Editing a minibinder against platelet-activating factor acetylhydrolase IB subunit alpha2

The target is platelet-activating factor acetylhydrolase IB subunit alpha2.

Target sequence: MSQGDSNPAAIPHAAEDIQGDDRWMSQHNRFVLDCKDKEPDVLFVGDSMVQLMQQYEIWRELFSPLHALNFGIGGDTTRHVLWRLKNGELENIKPKVIVVWVGTNTHENTAEEVAGGIEAIVQLINTRRPHAKIIVLGLLPRGETPTL

Starting binder sequence: PNVFILPFPDLDFDGEGTEEQMEAMMRYIALVIKALMEEDDDDDDDDDDDDDDEEEEEFAKSFLEAVKSSSKLDRVFWDDGTYYLYFRFEVAQ

Structure prediction before any mutation:
Amino acid sequence: MSQGDSNPAAIPHAAEDIQGDDRWMSQHNRFVLDCKDKEPDVLFVGDSMVQLMQQYEIWRELFSPLHALNFGIGGDTTRHVLWRLKNGELENIKPKVIVVWVGTNTHENTAEEVAGGIEAIVQLINTRRPHAKIIVLGLLPRGETPTL
Amino acid sequence: PNVFILPFPDLDFDGEGTEEQMEAMMRYIALVIKALMEEDDDDDDDDDDDDDDEEEEEFAKSFLEAVKSSSKLDRVFWDDGTYYLYFRFEVAQ
């Protein structure tokens, strides 16, 4: 019974405001406003790697024509992404494709726990946006590779 | 089929990957996205409930063929409704 019920990486959690400047929540709130103001066909969500993608020049070549929004926040864990999607960053928009890349900053969790957190994110998206296709980057699910 | 996994652990980015590696990955991601967005769901003229699992498998085969024909797709594996797309991307030598 250590599946999703007891997996700490699968429990939604807003970031603590350690610096006292409300930076994380301000970024989240800006993304929520984007959901109200824009009609993306593609949504990227995740941690610093997703945030970094938008800094590359070819982002404008590759993803702006696809009407992509980038909801990367540096330092985020699966718990933070799960919280953000539950709390407004998936409201009002109906992207055809949602790209998830998170888990590169989760040093306090085992790989199995991180995979469970990503599964929780995928399940949330499937429930709220059942017509969206989901691309998960960079992480294999739990270890049984079905090969012969 | 709703979930597609692109597991880049074979080239294992650590957040300090070269610009070339990131750009190669971004091009593969764009390819997959375009193929998925070209999907059209307008098969609604039947009066029987015989639309079963076969149509989803043909969609998966058509999608994978489109991606394979225009990318360095190394292998594909699917398990219980999830597709694992392994890409070999170019690294400048």
């Amino acid at each position: 019974m250590s599946q999703g019920d007891s997996n700490p990486a699968a429990i939604p959690h807003a970031a603590e405001d350690i610096q006292g400047d409300d930076r994380w929540m301000s970024q989240h709130n800006r993304f929520v406003l984007d959901c109200k103001d824009k009609e993306p066909d593609v949504l990227f969500v995740g941690d610093s790697m997703v945030q970094l993608m938008q800094q590359y020049e070819i982002w404008r070549e590759l993803f702006s024509p696809l009407h992509a929004l980038n909801f990367g926040i540096g330092g985020d864990t699966t718990r933070h992404v799960l919280w953000r999607l539950k709390n407004g960053e998936l409201e009002n928009i109906k992207p055809k494709v949602i790209v998830v890349w998170v888990g590169t900053n989760t040093h306090e969790n085992t790989a199995e726990e991180v995979a469970g957190g990503i599964e929780a994110i995928v399940q949330l998206i499937n429930t709220r946006r059942p017509h969206a296709k989901i691309i998960v980057l960079g992480l294999l699910p739990r270890g049984e590779t079905p090969t012969l | 089929p709703n979930v597609f996994i692109l597991p880049f652990p074979d080239l294992d980015f650590d957040g300090e990957g070269t610009e070339e590696q990131m750009e190669a990955m971004m091009r593969y991601i764009a390819l997959v996205i375009k193929a998925l967005m070209e999907e059209d769901d307008d098969d609604d003229d039947d009066d029987d409930d015989d639309d079963d699992d076969e149509e989803e498998e043909e969609f998966a085969k058509s999608f994978l063929e489109a991606v394979k024909s225009s990318s360095k797709l190394d292998r594909v594996f699917w398990d219980d409704g999830t597709y694992y797309l392994y890409f070999r991307f170019e690294v400048a030598q």

Every structure described here, and every gain, loss or lack of effect, is a computational estimate rather than a measurement.

The first variant puts tryptophan in place of Met26, valine in place of Lys34 and methionine in place of Phe77. In the binder's first helix, Met26 lies among target Met53, Tyr56, Ile58, Trp59 and Phe63, and Lys34 touches target Leu66; Phe77, in the second strand, meets target Pro146. Predicted binding is weaker, so the starting design remains the template for further edits. Val34 keeps its contact, but Trp26 loses target Tyr56 and Trp59, and Met77 has no steady partner. A rigid indole may fit this pocket less well than flexible methionine, though the edits cannot be separated.

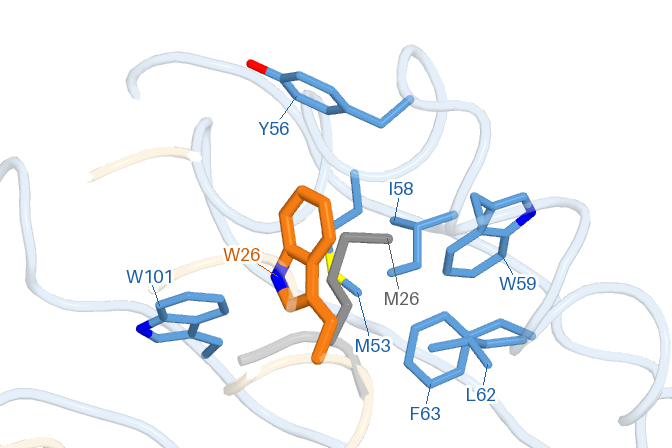
Tryptophan (orange) in place of Met26 (gray), with target residues in blue, including Met53, Tyr56, Ile58, Trp59 and Phe63. These views use one predicted model apiece and draw its polar contacts as dashes; the description keeps to bonds found in a majority of the models.

Next comes lysine in place of Pro7, a first-strand residue that rests on target Leu140. The edit is predicted to be beneficial, and this variant becomes the template. Lys7 still touches target Leu140 and binder Met22 gains target Met53, while binder Leu6 loses a backbone hydrogen bond to target Gly138. These contacts do not explain the gain; possibly the strand is more comfortable without proline's constrained backbone.

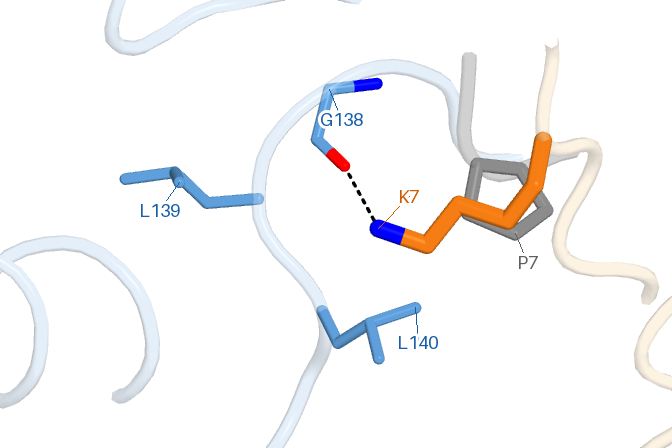
Lysine in place of Pro7, with target Gly138, Leu139 and Leu140.

The following variant has alanine in place of Glu23, phenylalanine in place of Asp40 and glutamate in place of Tyr84. In the first helix, Glu23 contacts target Tyr56 and Ile58, and Asp40 grazes target Lys96 and Lys133; Tyr84, in the third strand, now has no steady contact. Predicted binding is essentially unchanged, and the template stays. Ala23 retains only target Ile58, Phe40 lies against both lysines, and Glu84 has no partner. Small gains and losses may cancel.

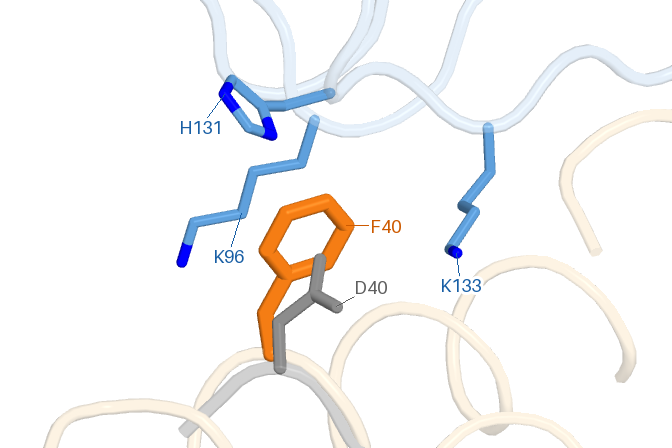
Phenylalanine in place of Asp40, with target Lys96, His131 and Lys133.

Alanine in place of Lys34 shortens the helix side chain that touches target Leu66. This is predicted to be neutral and is not carried forward. Ala34 no longer reaches that leucine, but binder Met37 does, suggesting that the lysine's contact is dispensable.

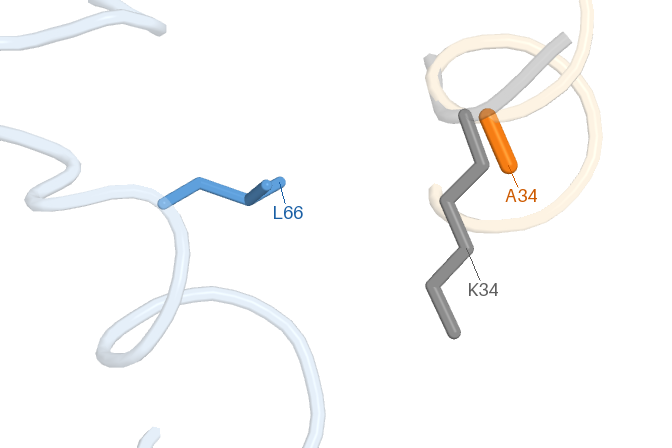
Alanine in place of Lys34, with target Leu66.

Glutamate in place of Asp79 lengthens a second-strand residue with no steady target contact in the template. The score is about level, and aspartate stays. Glu79 finds no partner either, as might be expected when the same charge moves only slightly farther out.

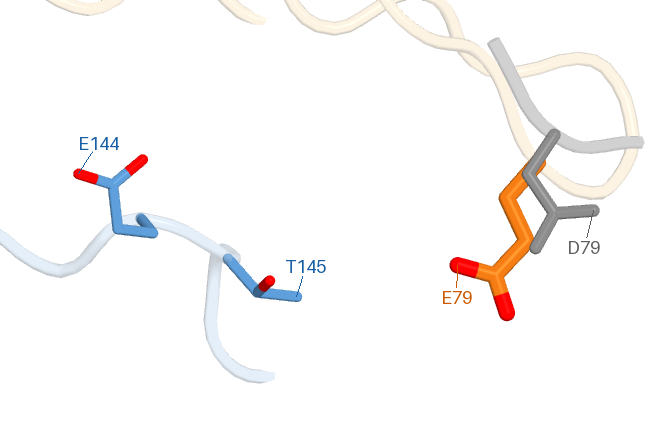
Glutamate in place of Asp79, with target Glu144 and Thr145.

Tyrosine in place of Met22 alters a first-helix residue surrounded by target Leu52, Met53, Tyr56 and Trp101. Predicted binding hardly changes, so the template is kept. Tyr22 holds those contacts, reaches target Met49, and hydrogen-bonds to the backbone of target Met49 and Met53. Binder Lys7, however, loses target Leu140. The site seems to have room for a ring, but the new bonds may only repay the cost of removing water from the hydroxyl.

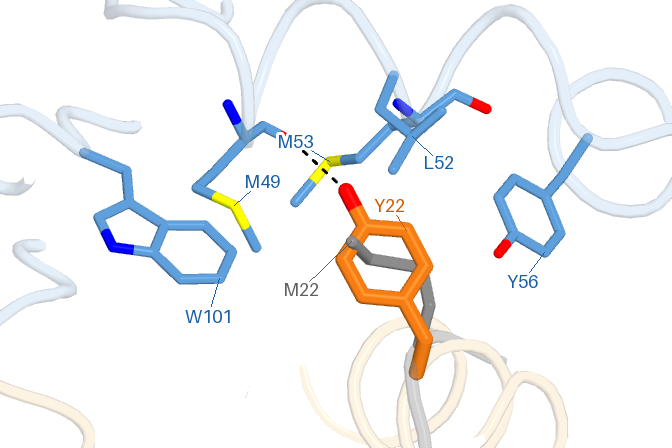
Tyrosine in place of Met22, with target Met49, Leu52, Met53, Tyr56 and Trp101.

Another variant combines leucine in place of Asn2, glutamine in place of Tyr86 and leucine in place of Phe87. Asn2, in the first strand, hydrogen-bonds to target Asn126, touches target Lys133 and pairs its backbone with target Ile134. The other two, in the third strand, make no steady contact. The variant is superior by the score, and all three edits enter the template. Leu2 only brushes target Ile134, Gln86 meets target Leu140, and Leu87 remains without a partner. Binder Pro1 and Thr82 now engage target Asn126, and binder Val3 regains target Ile134. The benefit may come from this resettling, with no single edit identifiable as its cause.

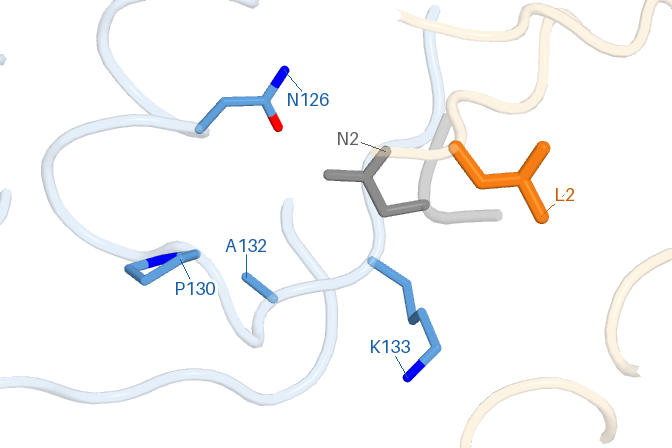
Leucine in place of Asn2, with target Asn126, Pro130, Ala132 and Lys133.

Threonine in place of Asp40 is then tried with asparagine in place of Trp78 and tryptophan in place of Tyr84. Asp40 now forms a salt bridge with target Lys133, Trp78 in the second strand has no steady contact, and Tyr84 skims target Glu119, Val122 and Gln123. The set is predicted to be deleterious and is dropped. Thr40 touches the lysine without a charge to pair with it, Asn78 and Trp84 have no partners, and binder Thr82 loses its hydrogen bond to target Asn126. Those losses could contribute, as could a disturbance of the binder's own sheet.

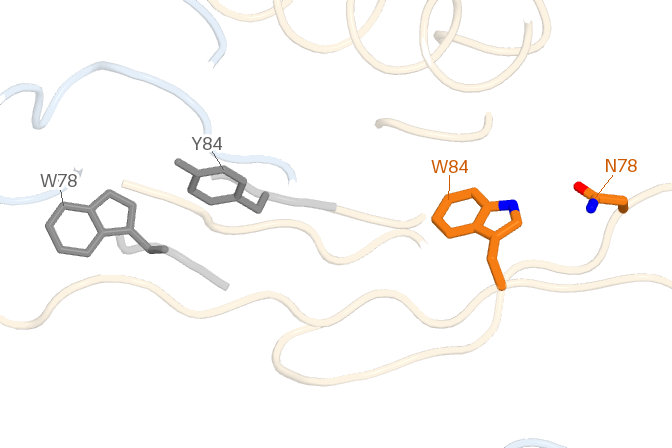
Tryptophan in place of Tyr84 and asparagine in place of Trp78, with the old binder laid onto the new pose and no target residue close enough to draw.

Lysine in place of Gly81 adds a side chain to a binder loop position that has no steady target contact. Predicted binding is reduced, and glycine is retained. Lys81 has no partner either, yet binder Ile5 loses target Leu140 and binder Phe13 loses target Trp101. The effect is probably indirect: the turn may need backbone angles that glycine adopts more easily.

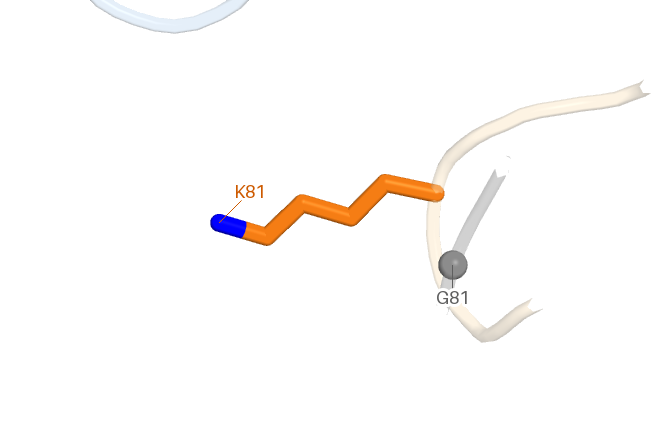
Lysine in place of Gly81, with no target residue close enough to draw.

Isoleucine in place of Leu36 changes the branching of a first-helix residue lying against target Val97, Lys133 and Ile135. The edit is predicted to be neutral, leaving the template as it is. Ile36 touches the same residues, so this patch appears to accept either aliphatic shape.

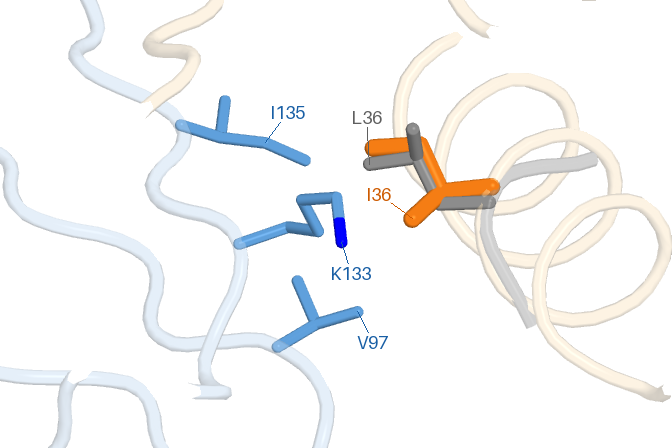
Isoleucine in place of Leu36, with target Val97, Lys133 and Ile135.

The next variant carries glycine in place of Pro9, valine in place of Met25 and leucine in place of Asp40. Pro9 is a loop residue without steady contact, Met25 in the first helix touches target Trp101, and Asp40 pairs with target Lys133. Predicted binding is stronger, and this becomes the template. Gly9 has no partner, Val25 keeps the tryptophan contact, and Leu40 lies against the lysine, whose long carbon stem offers a nonpolar surface. Binder Val3 gains target Val136 and binder Phe8 gains target Leu137, though binder Leu6 loses it. A looser loop may help the strand settle, but no edit is tested alone. The salt bridge, at least, appears replaceable.

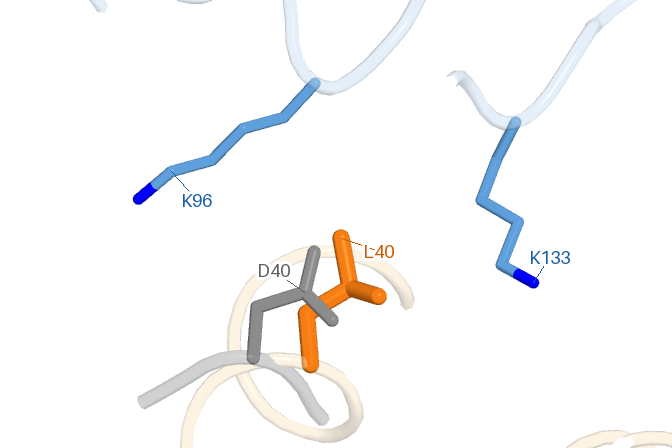
Leucine in place of Asp40, with target Lys96 and Lys133.

Methionine in place of Leu6 comes with tyrosine in place of Phe8 and methionine in place of Phe59. In the first strand, Leu6 touches target Ile135 and pairs its backbone with target Val136, while Phe8 rests on target Leu137. Phe59, in the second helix, contacts target Lys133. The variant is far inferior by the score and is discarded. Met6 loses both interactions and bonds to the backbone of target Gly138 instead; Tyr8 and Met59 have no steady contacts. The strand seems to sit differently, perhaps because a hydroxyl is unwelcome beside the leucine or because methionine anchors it less well.

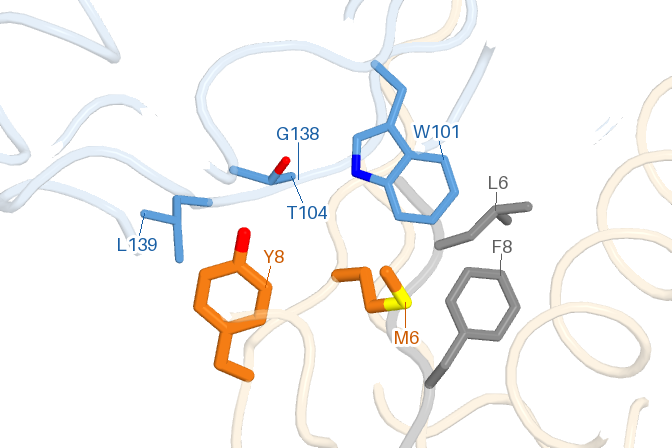
Methionine in place of Leu6 and tyrosine in place of Phe8, with the old binder laid onto the new pose and target Trp101, Thr104, Gly138 and Leu139.

A further variant has phenylalanine in place of Glu23, threonine in place of Lys34 and histidine in place of Asp80. Glu23 contacts target Tyr56 and Ile58, Lys34 touches target Leu66, and Asp80, in a loop, grazes target Gln123. Predicted binding is about the same, and none of the edits is kept. Phe23 holds the same partners, while Thr34 and His80 only brush theirs. Binder Arg27 loses its salt bridge to target Glu61 but gains target Ile58. As with the earlier alanines, positions 23 and 34 look tolerant.

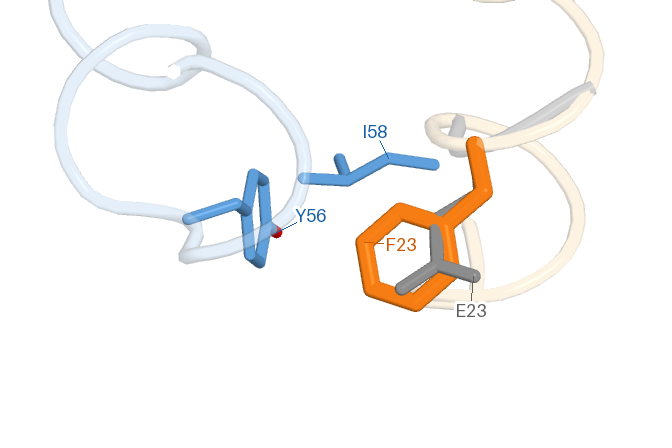
Phenylalanine in place of Glu23, with target Tyr56 and Ile58.

Tyrosine in place of Phe8 is also combined with leucine in place of Phe13 and leucine in place of Arg75. Phe8 touches target Leu137, Phe13 in a loop touches target Trp101, and Arg75 in the second strand skims the target loop around Leu140 to Pro146. Predicted binding is much weaker; the template stands. The binder shifts on the target, with Tyr8 and Leu75 out of steady contact and Leu13 merely brushing target Met49. Both variants containing Tyr8 fall steeply, which casts suspicion on its hydroxyl without isolating it. Losing the aromatic contact with target Trp101 may matter too.

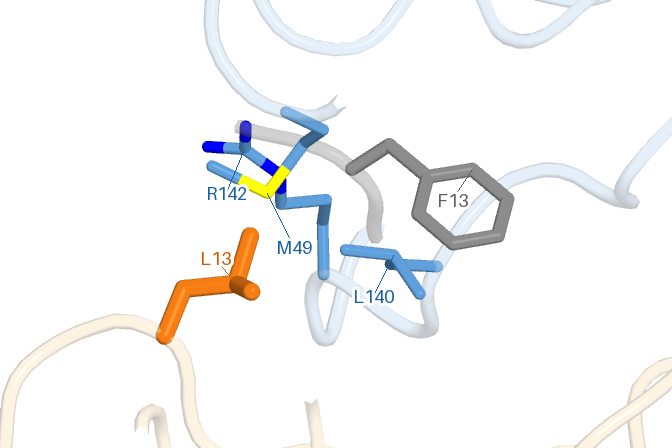
Leucine in place of Phe13, with the old binder laid onto the new pose and target Met49, Leu140 and Arg142.

Isoleucine in place of Leu11 alters a loop residue with no steady target contact. Its predicted effect is neutral, and leucine stays. Ile11 likewise has no partner, consistent with a conservative exchange away from the interface.

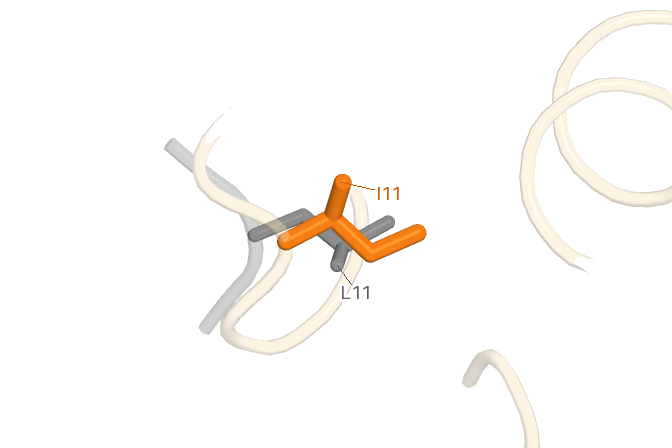
Isoleucine in place of Leu11, with no target residue close enough to draw.

Isoleucine in place of Met37 is joined by tyrosine in place of Asp74 and tyrosine in place of Val76. Met37, in the first helix, touches target Asp41; in the second strand, Asp74 has no steady contact and Val76 meets target Leu148. Together they are predicted to be strongly deleterious and are not adopted. Ile37 turns to target Lys96, Tyr74 has no partner, and Tyr76 only grazes the leucine. These modest changes do not readily explain so large a drop, though the bulky rings might strain the binder's fold.

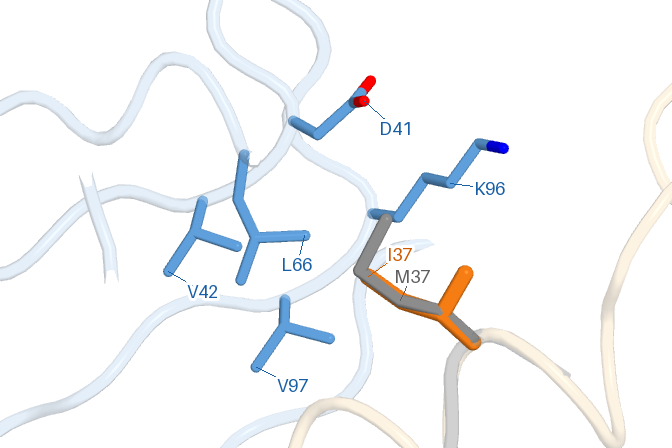
Isoleucine in place of Met37, with target Asp41, Val42, Leu66, Lys96 and Val97.

Isoleucine in place of Phe4 is tried with aspartate in place of Glu23 and arginine in place of Leu73. Phe4, in the first strand, pairs its backbone with target Ile134 and Val136. Glu23 touches target Tyr56 and Ile58, and Leu73, in the second strand, touches target Leu148. The variant is inferior by the score, so the template is retained. Ile4 preserves the backbone bonds, but Asp23 scarcely reaches target Ile58 and Arg73 loses its contact. Binder Ile5 and Phe8 also lose target Leu140 and Leu137, respectively. Reduced nonpolar packing is a plausible cause, though it cannot be assigned to one edit.

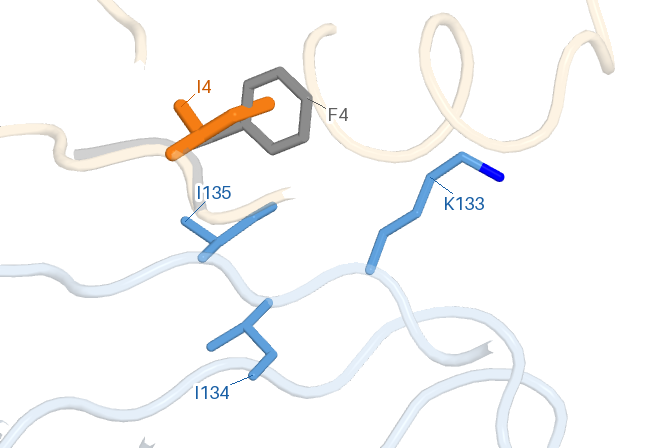
Isoleucine in place of Phe4, with target Lys133, Ile134 and Ile135.

The best design overall is the template carrying Leu2, Lys7, Gly9, Val25, Leu40, Gln86 and Leu87. It is far superior to the start by the score, and its interface is predicted with confidence.

Final binder sequence: PLVFILKFGDLDFDGEGTEEQMEAVMRYIALVIKALMEELDDDDDDDDDDDDDEEEEEFAKSFLEAVKSSSKLDRVFWDDGTYYLQLRFEVAQ

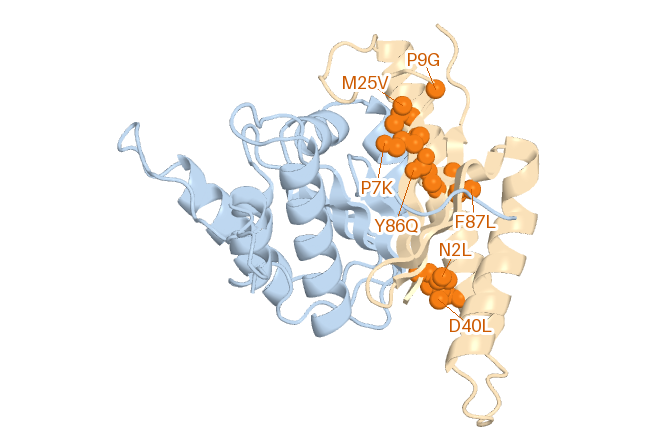
The whole final complex, with the target in pale blue, the binder in pale orange and side chains that differ from the start as orange spheres.

The predictions favor a binder that pairs a strand with the target and lays a helix across the neighboring nonpolar surface. In the strand, the backbones of binder residues 4 and 6 bond to target Ile134 and Val136, while nonpolar Val3, Ile5, Leu6 and Phe8 cover target Ile134 to Leu137 and Leu140. Lysine is preferred to proline at binder position 7, the only gain traced to a single edit, and in the final model it hydrogen-bonds to the backbone of target Gly138.

In the helix, the predictions favor keeping flexible Met26 in the pocket around target Met53, Trp59 and Phe63, and small or aliphatic side chains at binder positions 29, 30, 32, 33 and 36 over the surface that includes target Phe44, Phe63, Val97 and Ile135. Binder Phe13 and Val25 meet target Trp101, Leu40 and Phe59 meet target Lys133, and Leu73 and Val76 meet target Leu148. Binder positions 22, 23 and 34 allow some variety, and added hydrogen bonds do not necessarily improve predicted binding.

The predictions argue against lysine in place of the binder's Gly81. On the less certain evidence of combined edits, they also disfavor tyrosine at binder position 8, tryptophan at 26, and bulky or charged replacements for the aliphatic residues facing target Leu148.